# Side-chain requirements of a nanobody directed at a cytidylyltransferase domain protein

The target was a cytidylyltransferase domain-containing protein from Fundidesulfovibrio, or possibly one domain of it: MRSGLLAIVPARGGSKGLPRKNLLDLGGKPLLAHSIAAALATPGIERVVVSTEDEDIARAARQWGAEVPFMRPAELARDESLLGEAVEHALEALAGQGYRPRAYCLLPPSHPFRHLEMMEELAASALEGFATVGTVRRMAPRTYFEPDGARYAPPELEQGPYFRPYGLFAAASLVPASRHFTREISDPAGLVDIDHAEDLLRARRILAANLFDARTGYLGCCW

The starting binder was a nanobody (VHH): QVQLQESGGGLVQPGGSLRLSCAASGSISDVNVVGWYRQAPGKQREPVAISINSDYIYYAEPVKGRFTISRDNAQNKVYLQMNSLKPEDTAVYYCWLFDRKSLSQSWGQGTQVTVSS

The site comprised the target's helical residues Ala37, Leu40, Ala41, Arg59 and Arg62 to Trp64, strand residues Arg47 and Val48, and loop residues including Lys29, Glu46, Gly65, Glu67 and Ala214. The nanobody met it with its three complementarity-determining regions (CDRs) and part of its framework. Numbering runs sequentially along each chain and follows no antibody scheme.

Nothing was measured; all structures and effects on binding were predicted by a model. Each candidate was made by mutating the best design so far and was compared with it.

## 1. Positions 56, 101 and 103

With tryptophan in place of Tyr56, glutamine in place of Lys101 and phenylalanine in place of Leu103, the candidate ranked far lower than the starting design. In CDR2, Tyr56 had lain against target Glu46 and Arg47 and hydrogen-bonded to the latter. In CDR3, Leu103 had rested on target Ala37 and Ala214, while Lys101 only grazed Ala214. The mutant could not be placed reliably on the target, and no single mutation could be blamed.

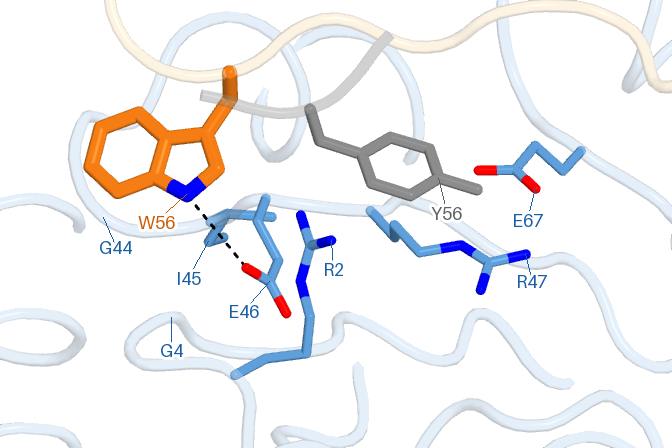
Tryptophan in place of Tyr56 near target Glu46 and Arg47, with the old side chain gray, the new one orange and target residues blue. Here and below, any dashes link polar atoms that lie close in one sampled model; some don't hold up in repeat predictions, and the text doesn't count them.

## 2. Positions 32, 56 and 98

Glycine in place of Asn32, valine in place of Tyr56 and histidine in place of Phe98 were together expected to hurt binding greatly. Asn32, in CDR1, had hydrogen-bonded to the backbone of target Leu40, and Phe98, in CDR3, had covered target Ala37, Leu40 and Ala41. No dependable complex emerged, perhaps because two hydrogen-bonding side chains were removed while a nonpolar ring became polar.

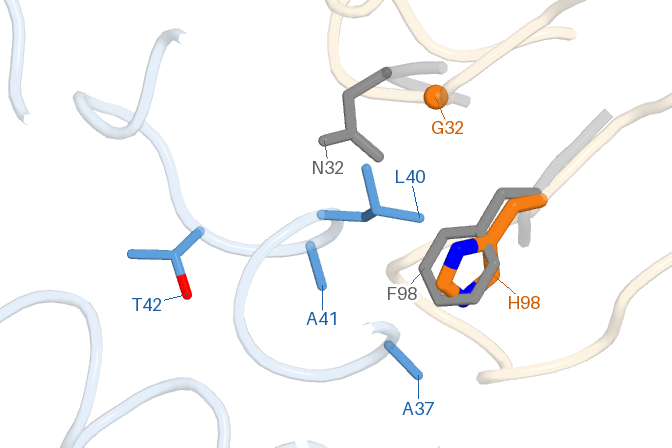
Histidine in place of Phe98 and glycine in place of Asn32, overlaid on the earlier pose beside target Ala37, Leu40 and Ala41.

## 3. Positions 56 and 103

A candidate carrying phenylalanine in place of Tyr56 and proline in place of Leu103 ranked far lower, and its position on the target was uncertain. Phenylalanine lacks the hydroxyl available for bonding to target Arg47. Proline restricts the main chain and has no amide hydrogen, which might have disturbed the backbone hydrogen bond from Leu103 to target Lys29.

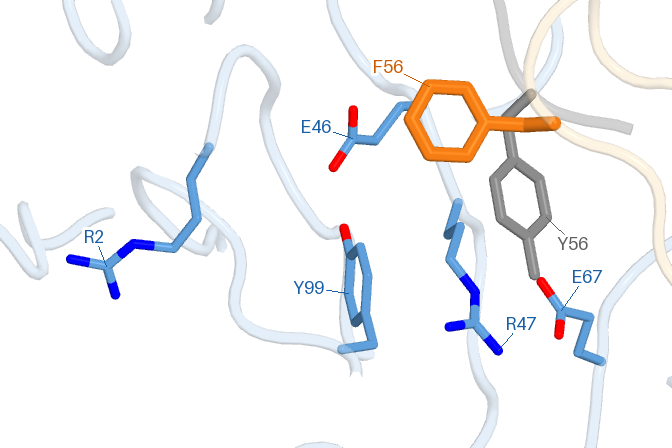
Phenylalanine in place of Tyr56, with target Glu46, Arg47 and Glu67.

## 4. Positions 32 and 105

Leucine in place of Asn32, combined with methionine in place of Gln105, was expected to hurt severely. Both mutations exchanged an amide for a nonpolar group, one at the hydrogen bond to target Leu40 and the other where CDR3 leaned on target Trp64. The modelled complex was too uncertain to reveal new contacts.

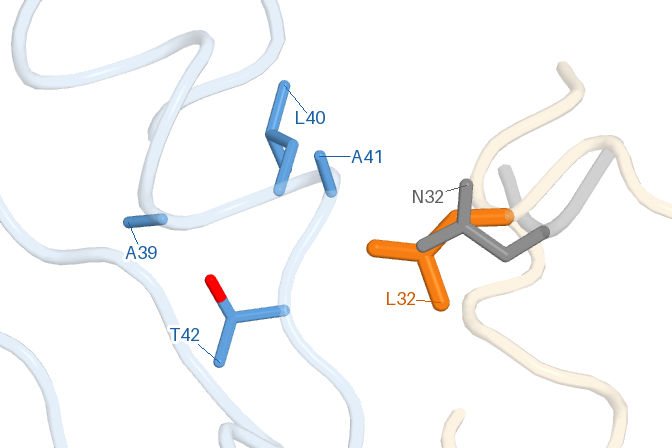
Leucine in place of Asn32, overlaid on the earlier pose near target Leu40 and Ala41.

## 5. Position 32

Alanine in place of Asn32 ranked far lower, leaving no credible binding arrangement. A methyl group cannot reproduce the amide's hydrogen bond to the backbone of target Leu40. Loss of that bond was a plausible cause, consistent with the glycine and leucine candidates, although an effect on the shape of CDR1 was also possible.

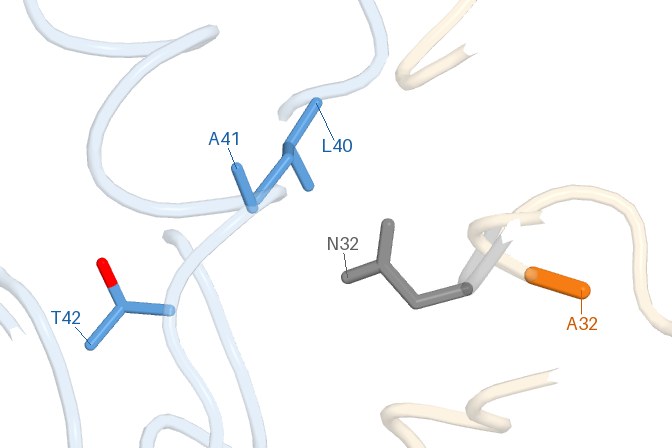
Alanine in place of Asn32, beside target Leu40, Ala41 and Thr42.

## 6. Positions 32, 56 and 98

Tyrosine in place of Asn32, arginine in place of Tyr56 and alanine in place of Phe98 gave a much lower ranking, so the starting design remained the best so far. No trustworthy geometry was obtained. In the old arrangement, arginine would have brought a like charge near target Arg47, alanine would have uncovered the nonpolar patch around target Leu40, and tyrosine might have crowded its edge.

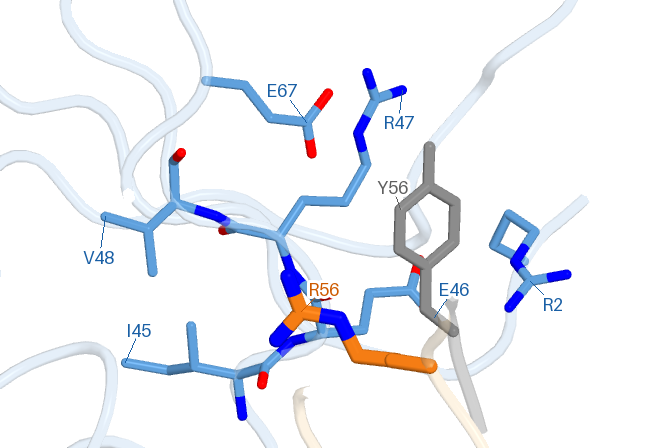
Arginine in place of Tyr56, overlaid on the earlier pose near target Glu46 and Arg47.

## 7. Position 53

Aspartate in place of Asn53 was expected to help, and this candidate became the best design so far. The CDR2 asparagine had only brushed target Pro43, Gly44 and Ile45, and the aspartate made no consistent contact. Elsewhere, binder Tyr56 gained contact with target Arg2, while binder Arg100 lost its salt bridge to target Glu120. These shifts did not clearly explain the gain.

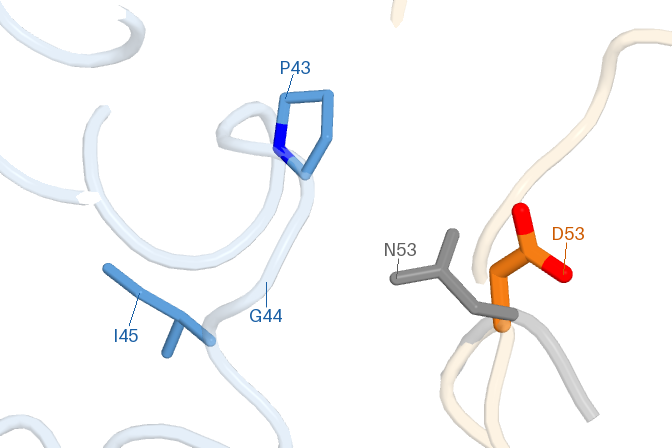
Aspartate in place of Asn53, with target Pro43, Gly44 and Ile45.

## 8. Position 100

With tryptophan in place of Arg100, the candidate ranked lower. The CDR3 arginine had lain against target Ala41, whereas the tryptophan met target Arg204, Arg205 and Ala208 in a different binding pose. The bulky ring may have fitted poorly at the original location.

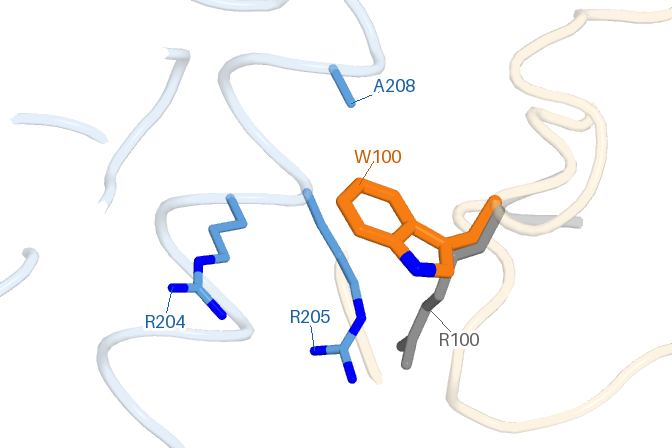
Tryptophan in place of Arg100 near target Arg204, Arg205 and Ala208, with the old binder superimposed on the new pose.

## 9. Position 98

Valine in place of Phe98 was expected to hurt greatly, and the nanobody no longer had a well-defined placement. Valine is nonpolar but short, and probably could not span target Ala37, Leu40 and Ala41 as the phenyl ring had. Hydrophobic character alone thus seemed insufficient here.

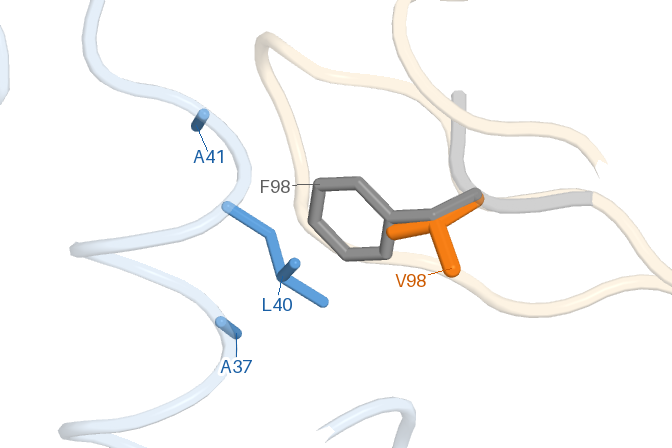
Valine in place of Phe98, overlaid on the earlier pose at target Ala37, Leu40 and Ala41.

## 10. Positions 31, 101 and 104

Asparagine in place of Val31, arginine in place of Lys101 and glutamate in place of Ser104 together ranked higher, and all three were carried forward. Position 31, in CDR1, made no lasting contact before or after. In CDR3, position 101 exchanged a backbone hydrogen bond to target Arg215 for a glancing contact with Ala214, and Glu104 just reached target Lys29. Binder Val33 also lost its contact with target Leu40. Attraction between glutamate and lysine may have contributed, but that mutation was not tested alone.

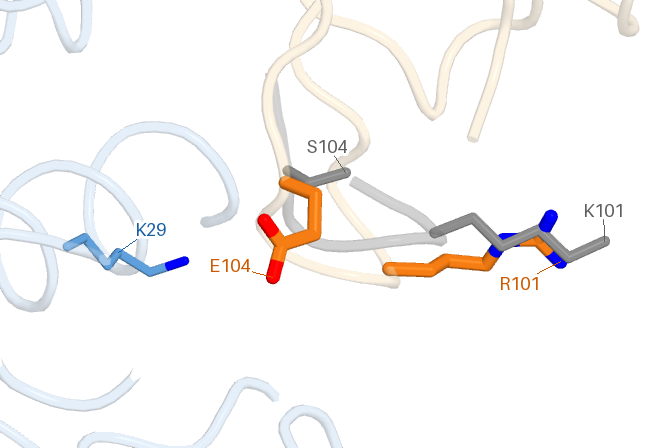
Arginine in place of Lys101 and glutamate in place of Ser104, with target Lys29.

## 11. Positions 56 and 104

Pairing threonine in place of Tyr56 with proline in place of Glu104 lowered the ranking sharply and left the complex unresolved. Threonine retains a hydroxyl, but probably on too short a side chain to reach target Arg47. Proline removed the negative charge near target Lys29 and may also have distorted CDR3.

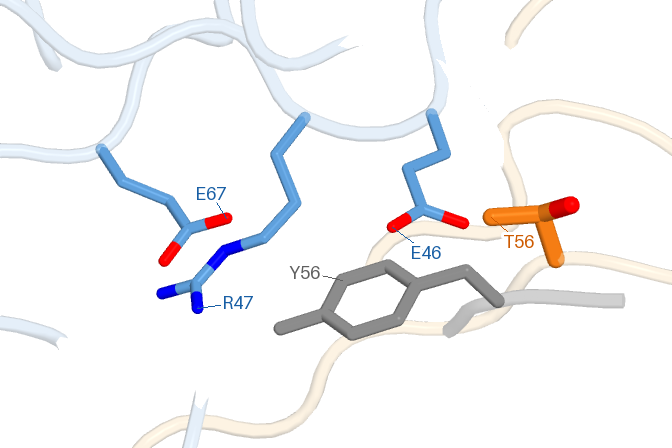
Threonine in place of Tyr56, overlaid on the earlier pose near target Glu46, Arg47 and Glu67.

## 12. Positions 56, 58 and 98

Arginine in place of Tyr56, tryptophan in place of Tyr58 and valine in place of Phe98 were expected to hurt severely. Tyr58, in CDR2, had rested against target Glu67, and the new contacts could not be established. Valine at position 98 had already been damaging alone, so the result said little about the larger ring at position 58.

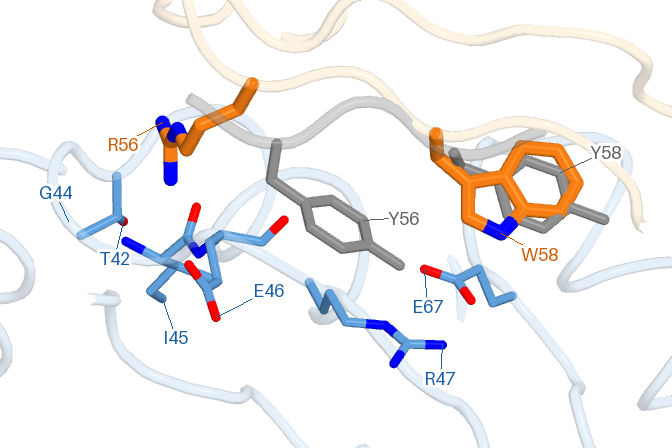
Arginine in place of Tyr56 and tryptophan in place of Tyr58, overlaid on the earlier pose near target Glu46, Arg47 and Glu67.

## 13. Position 56

On its own, phenylalanine in place of Tyr56 ranked far lower. The ring still touched target Glu46 and also met Arg2 and Ile45, but it neither lay against nor hydrogen-bonded to target Arg47. Since the two side chains differ only by a hydroxyl, that polar interaction appeared important, in keeping with the poor ranking of the other candidates that replaced Tyr56.

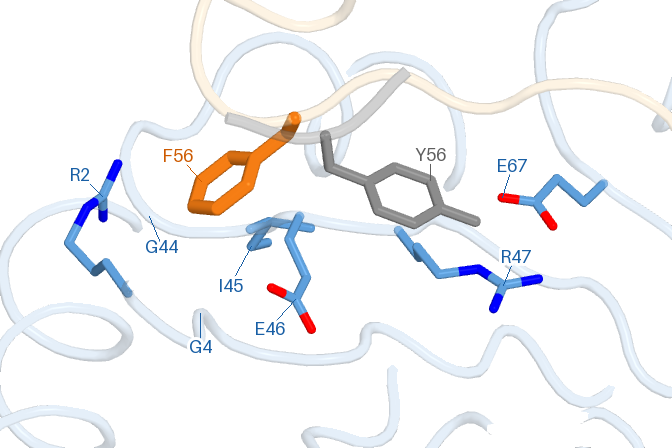
Phenylalanine in place of Tyr56, among target Arg2, Ile45, Glu46 and Arg47.

## 14. Positions 50, 98 and 100

The combination of leucine in place of Ile50, histidine in place of Phe98 and glycine in place of Arg100 was expected to hurt. The nanobody adopted a different pose, in which position 50 of CDR2 left target Gly65 for Leu211 and Trp223. Binder His98 met target Ala208 and Ala209, hydrogen-bonding to the backbone of the former, and Gly100 had no stable partner. Replacing both side chains that had covered target Ala41 may have loosened the original arrangement.

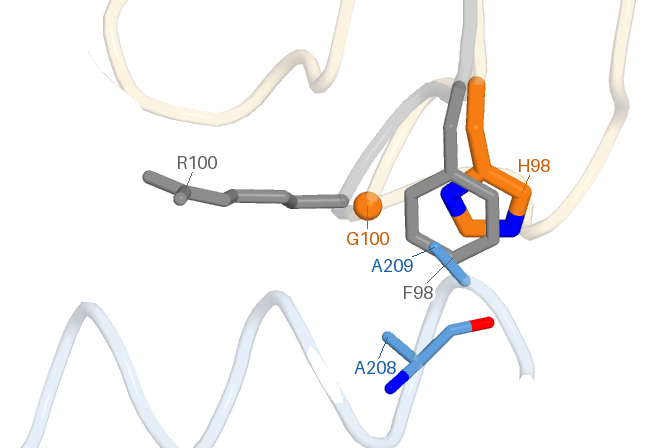
Histidine in place of Phe98 and glycine in place of Arg100, with target Ala208 and Ala209 and the old binder superimposed on the new pose.

## 15. Positions 53 and 57

With asparagine in place of Asp53 and threonine in place of Ile57, the candidate ranked higher and became the best design so far. Within CDR2, position 53 skimmed target Ile45 and Glu46 in both forms, and position 57 had no persistent contact in either. The contacts therefore offered no explanation. Although the first mutation reversed an earlier favorable one, the surrounding sequence had since changed, so threonine could not be given sole credit.

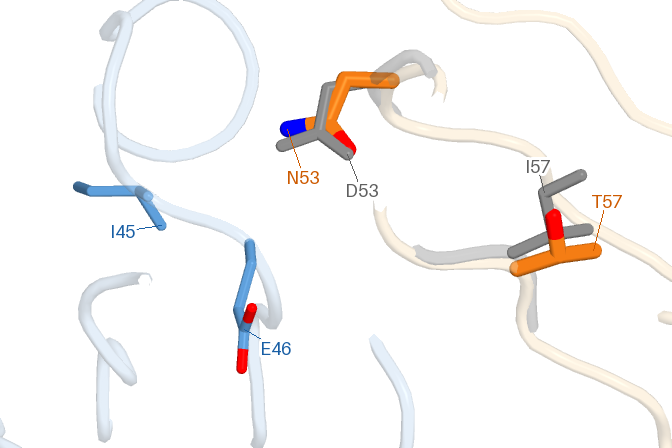
Asparagine in place of Asp53 and threonine in place of Ile57, with target Ile45 and Glu46.

## 16. Positions 50 and 58

Leucine in place of Ile50 and phenylalanine in place of Tyr58 left the ranking essentially unchanged and were not retained. Leucine still sat against target Gly65, and phenylalanine against target Glu67. The hydroxyl of Tyr58 thus appeared dispensable, unlike that of Tyr56.

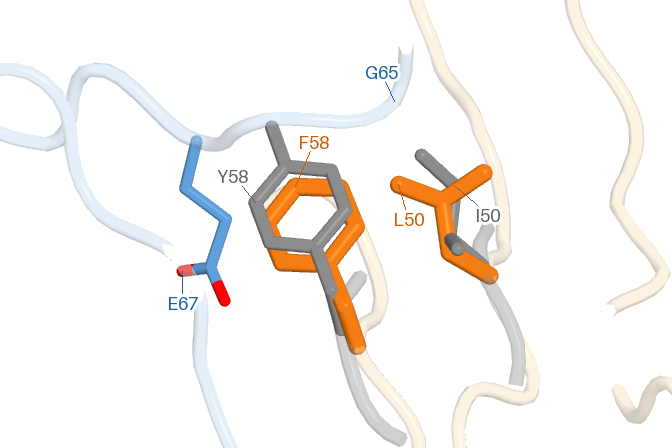
Leucine in place of Ile50 and phenylalanine in place of Tyr58, beside target Gly65 and Glu67.

## 17. Positions 56, 101 and 105

Tryptophan in place of Tyr56, leucine in place of Arg101 and valine in place of Gln105 were expected to hurt greatly, and no convincing complex was predicted. Arg101 had been peripheral, but Gln105 had lain against target Trp64 and hydrogen-bonded to the backbone of target Gln63. Losing this amide, the tyrosine hydroxyl near target Arg47, or both could have accounted for the result.

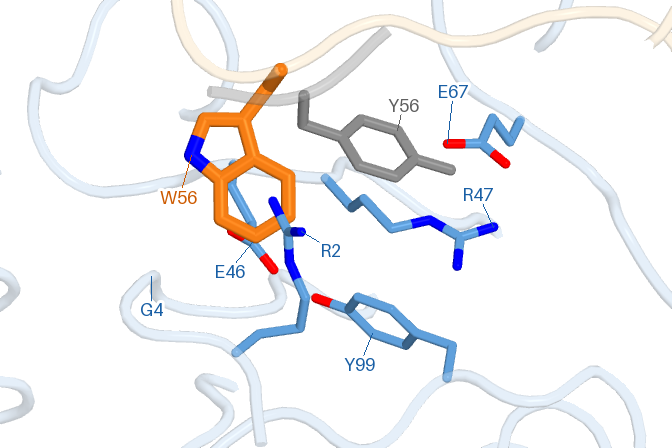
Tryptophan in place of Tyr56, overlaid on the earlier pose near target Glu46, Arg47 and Glu67.

## The resulting design and the preferences of the site

Candidate 15 was the best overall: QVQLQESGGGLVQPGGSLRLSCAASGSISDNNVVGWYRQAPGKQREPVAISINSDYTYYAEPVKGRFTISRDNAQNKVYLQMNSLKPEDTAVYYCWLFDRRSLEQSWGQGTQVTVSS

It ranked far higher than the starting design, and its interface was predicted with confidence. It carried asparagine in place of Val31, threonine in place of Ile57, arginine in place of Lys101 and glutamate in place of Ser104.

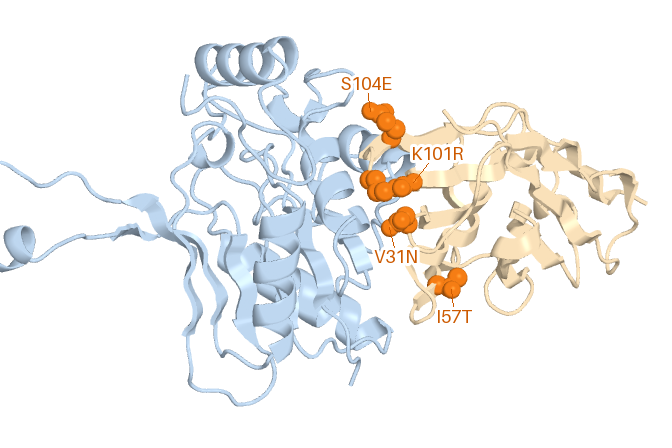
The final complex, with the target pale blue, the binder pale orange and side chains that differ from the start as orange spheres.

The predictions favored preserving the central contacts while varying their periphery. Single mutations supported tyrosine at binder position 56, with its ring and hydroxyl at target Glu46 and Arg47, and phenylalanine at 98, across target Ala37, Leu40 and Ala41. They also supported arginine over tryptophan at 100 and asparagine at 32, although the asparagine's hydrogen bond was not among the final contacts.

Other positions were supported less directly. In the final model, binder Glu104 formed a salt bridge with target Lys29, Leu103 covered target Ala37 and Ala214, and Gln105 engaged target Gln63 and Trp64. Framework residues Tyr37, Gln44, Arg45 and Pro47, which were never mutated, met the target between Arg59 and Gly65. Positions 50 and 58 accepted a similar aliphatic and a similar aromatic side chain, respectively.

The predictions argued most strongly against removing the hydroxyl at 56, shrinking the side chain at 98 or losing the amide at 32. Prolines in CDR3 and nonpolar replacements for Gln105 were also disfavored, but were seen only alongside other mutations.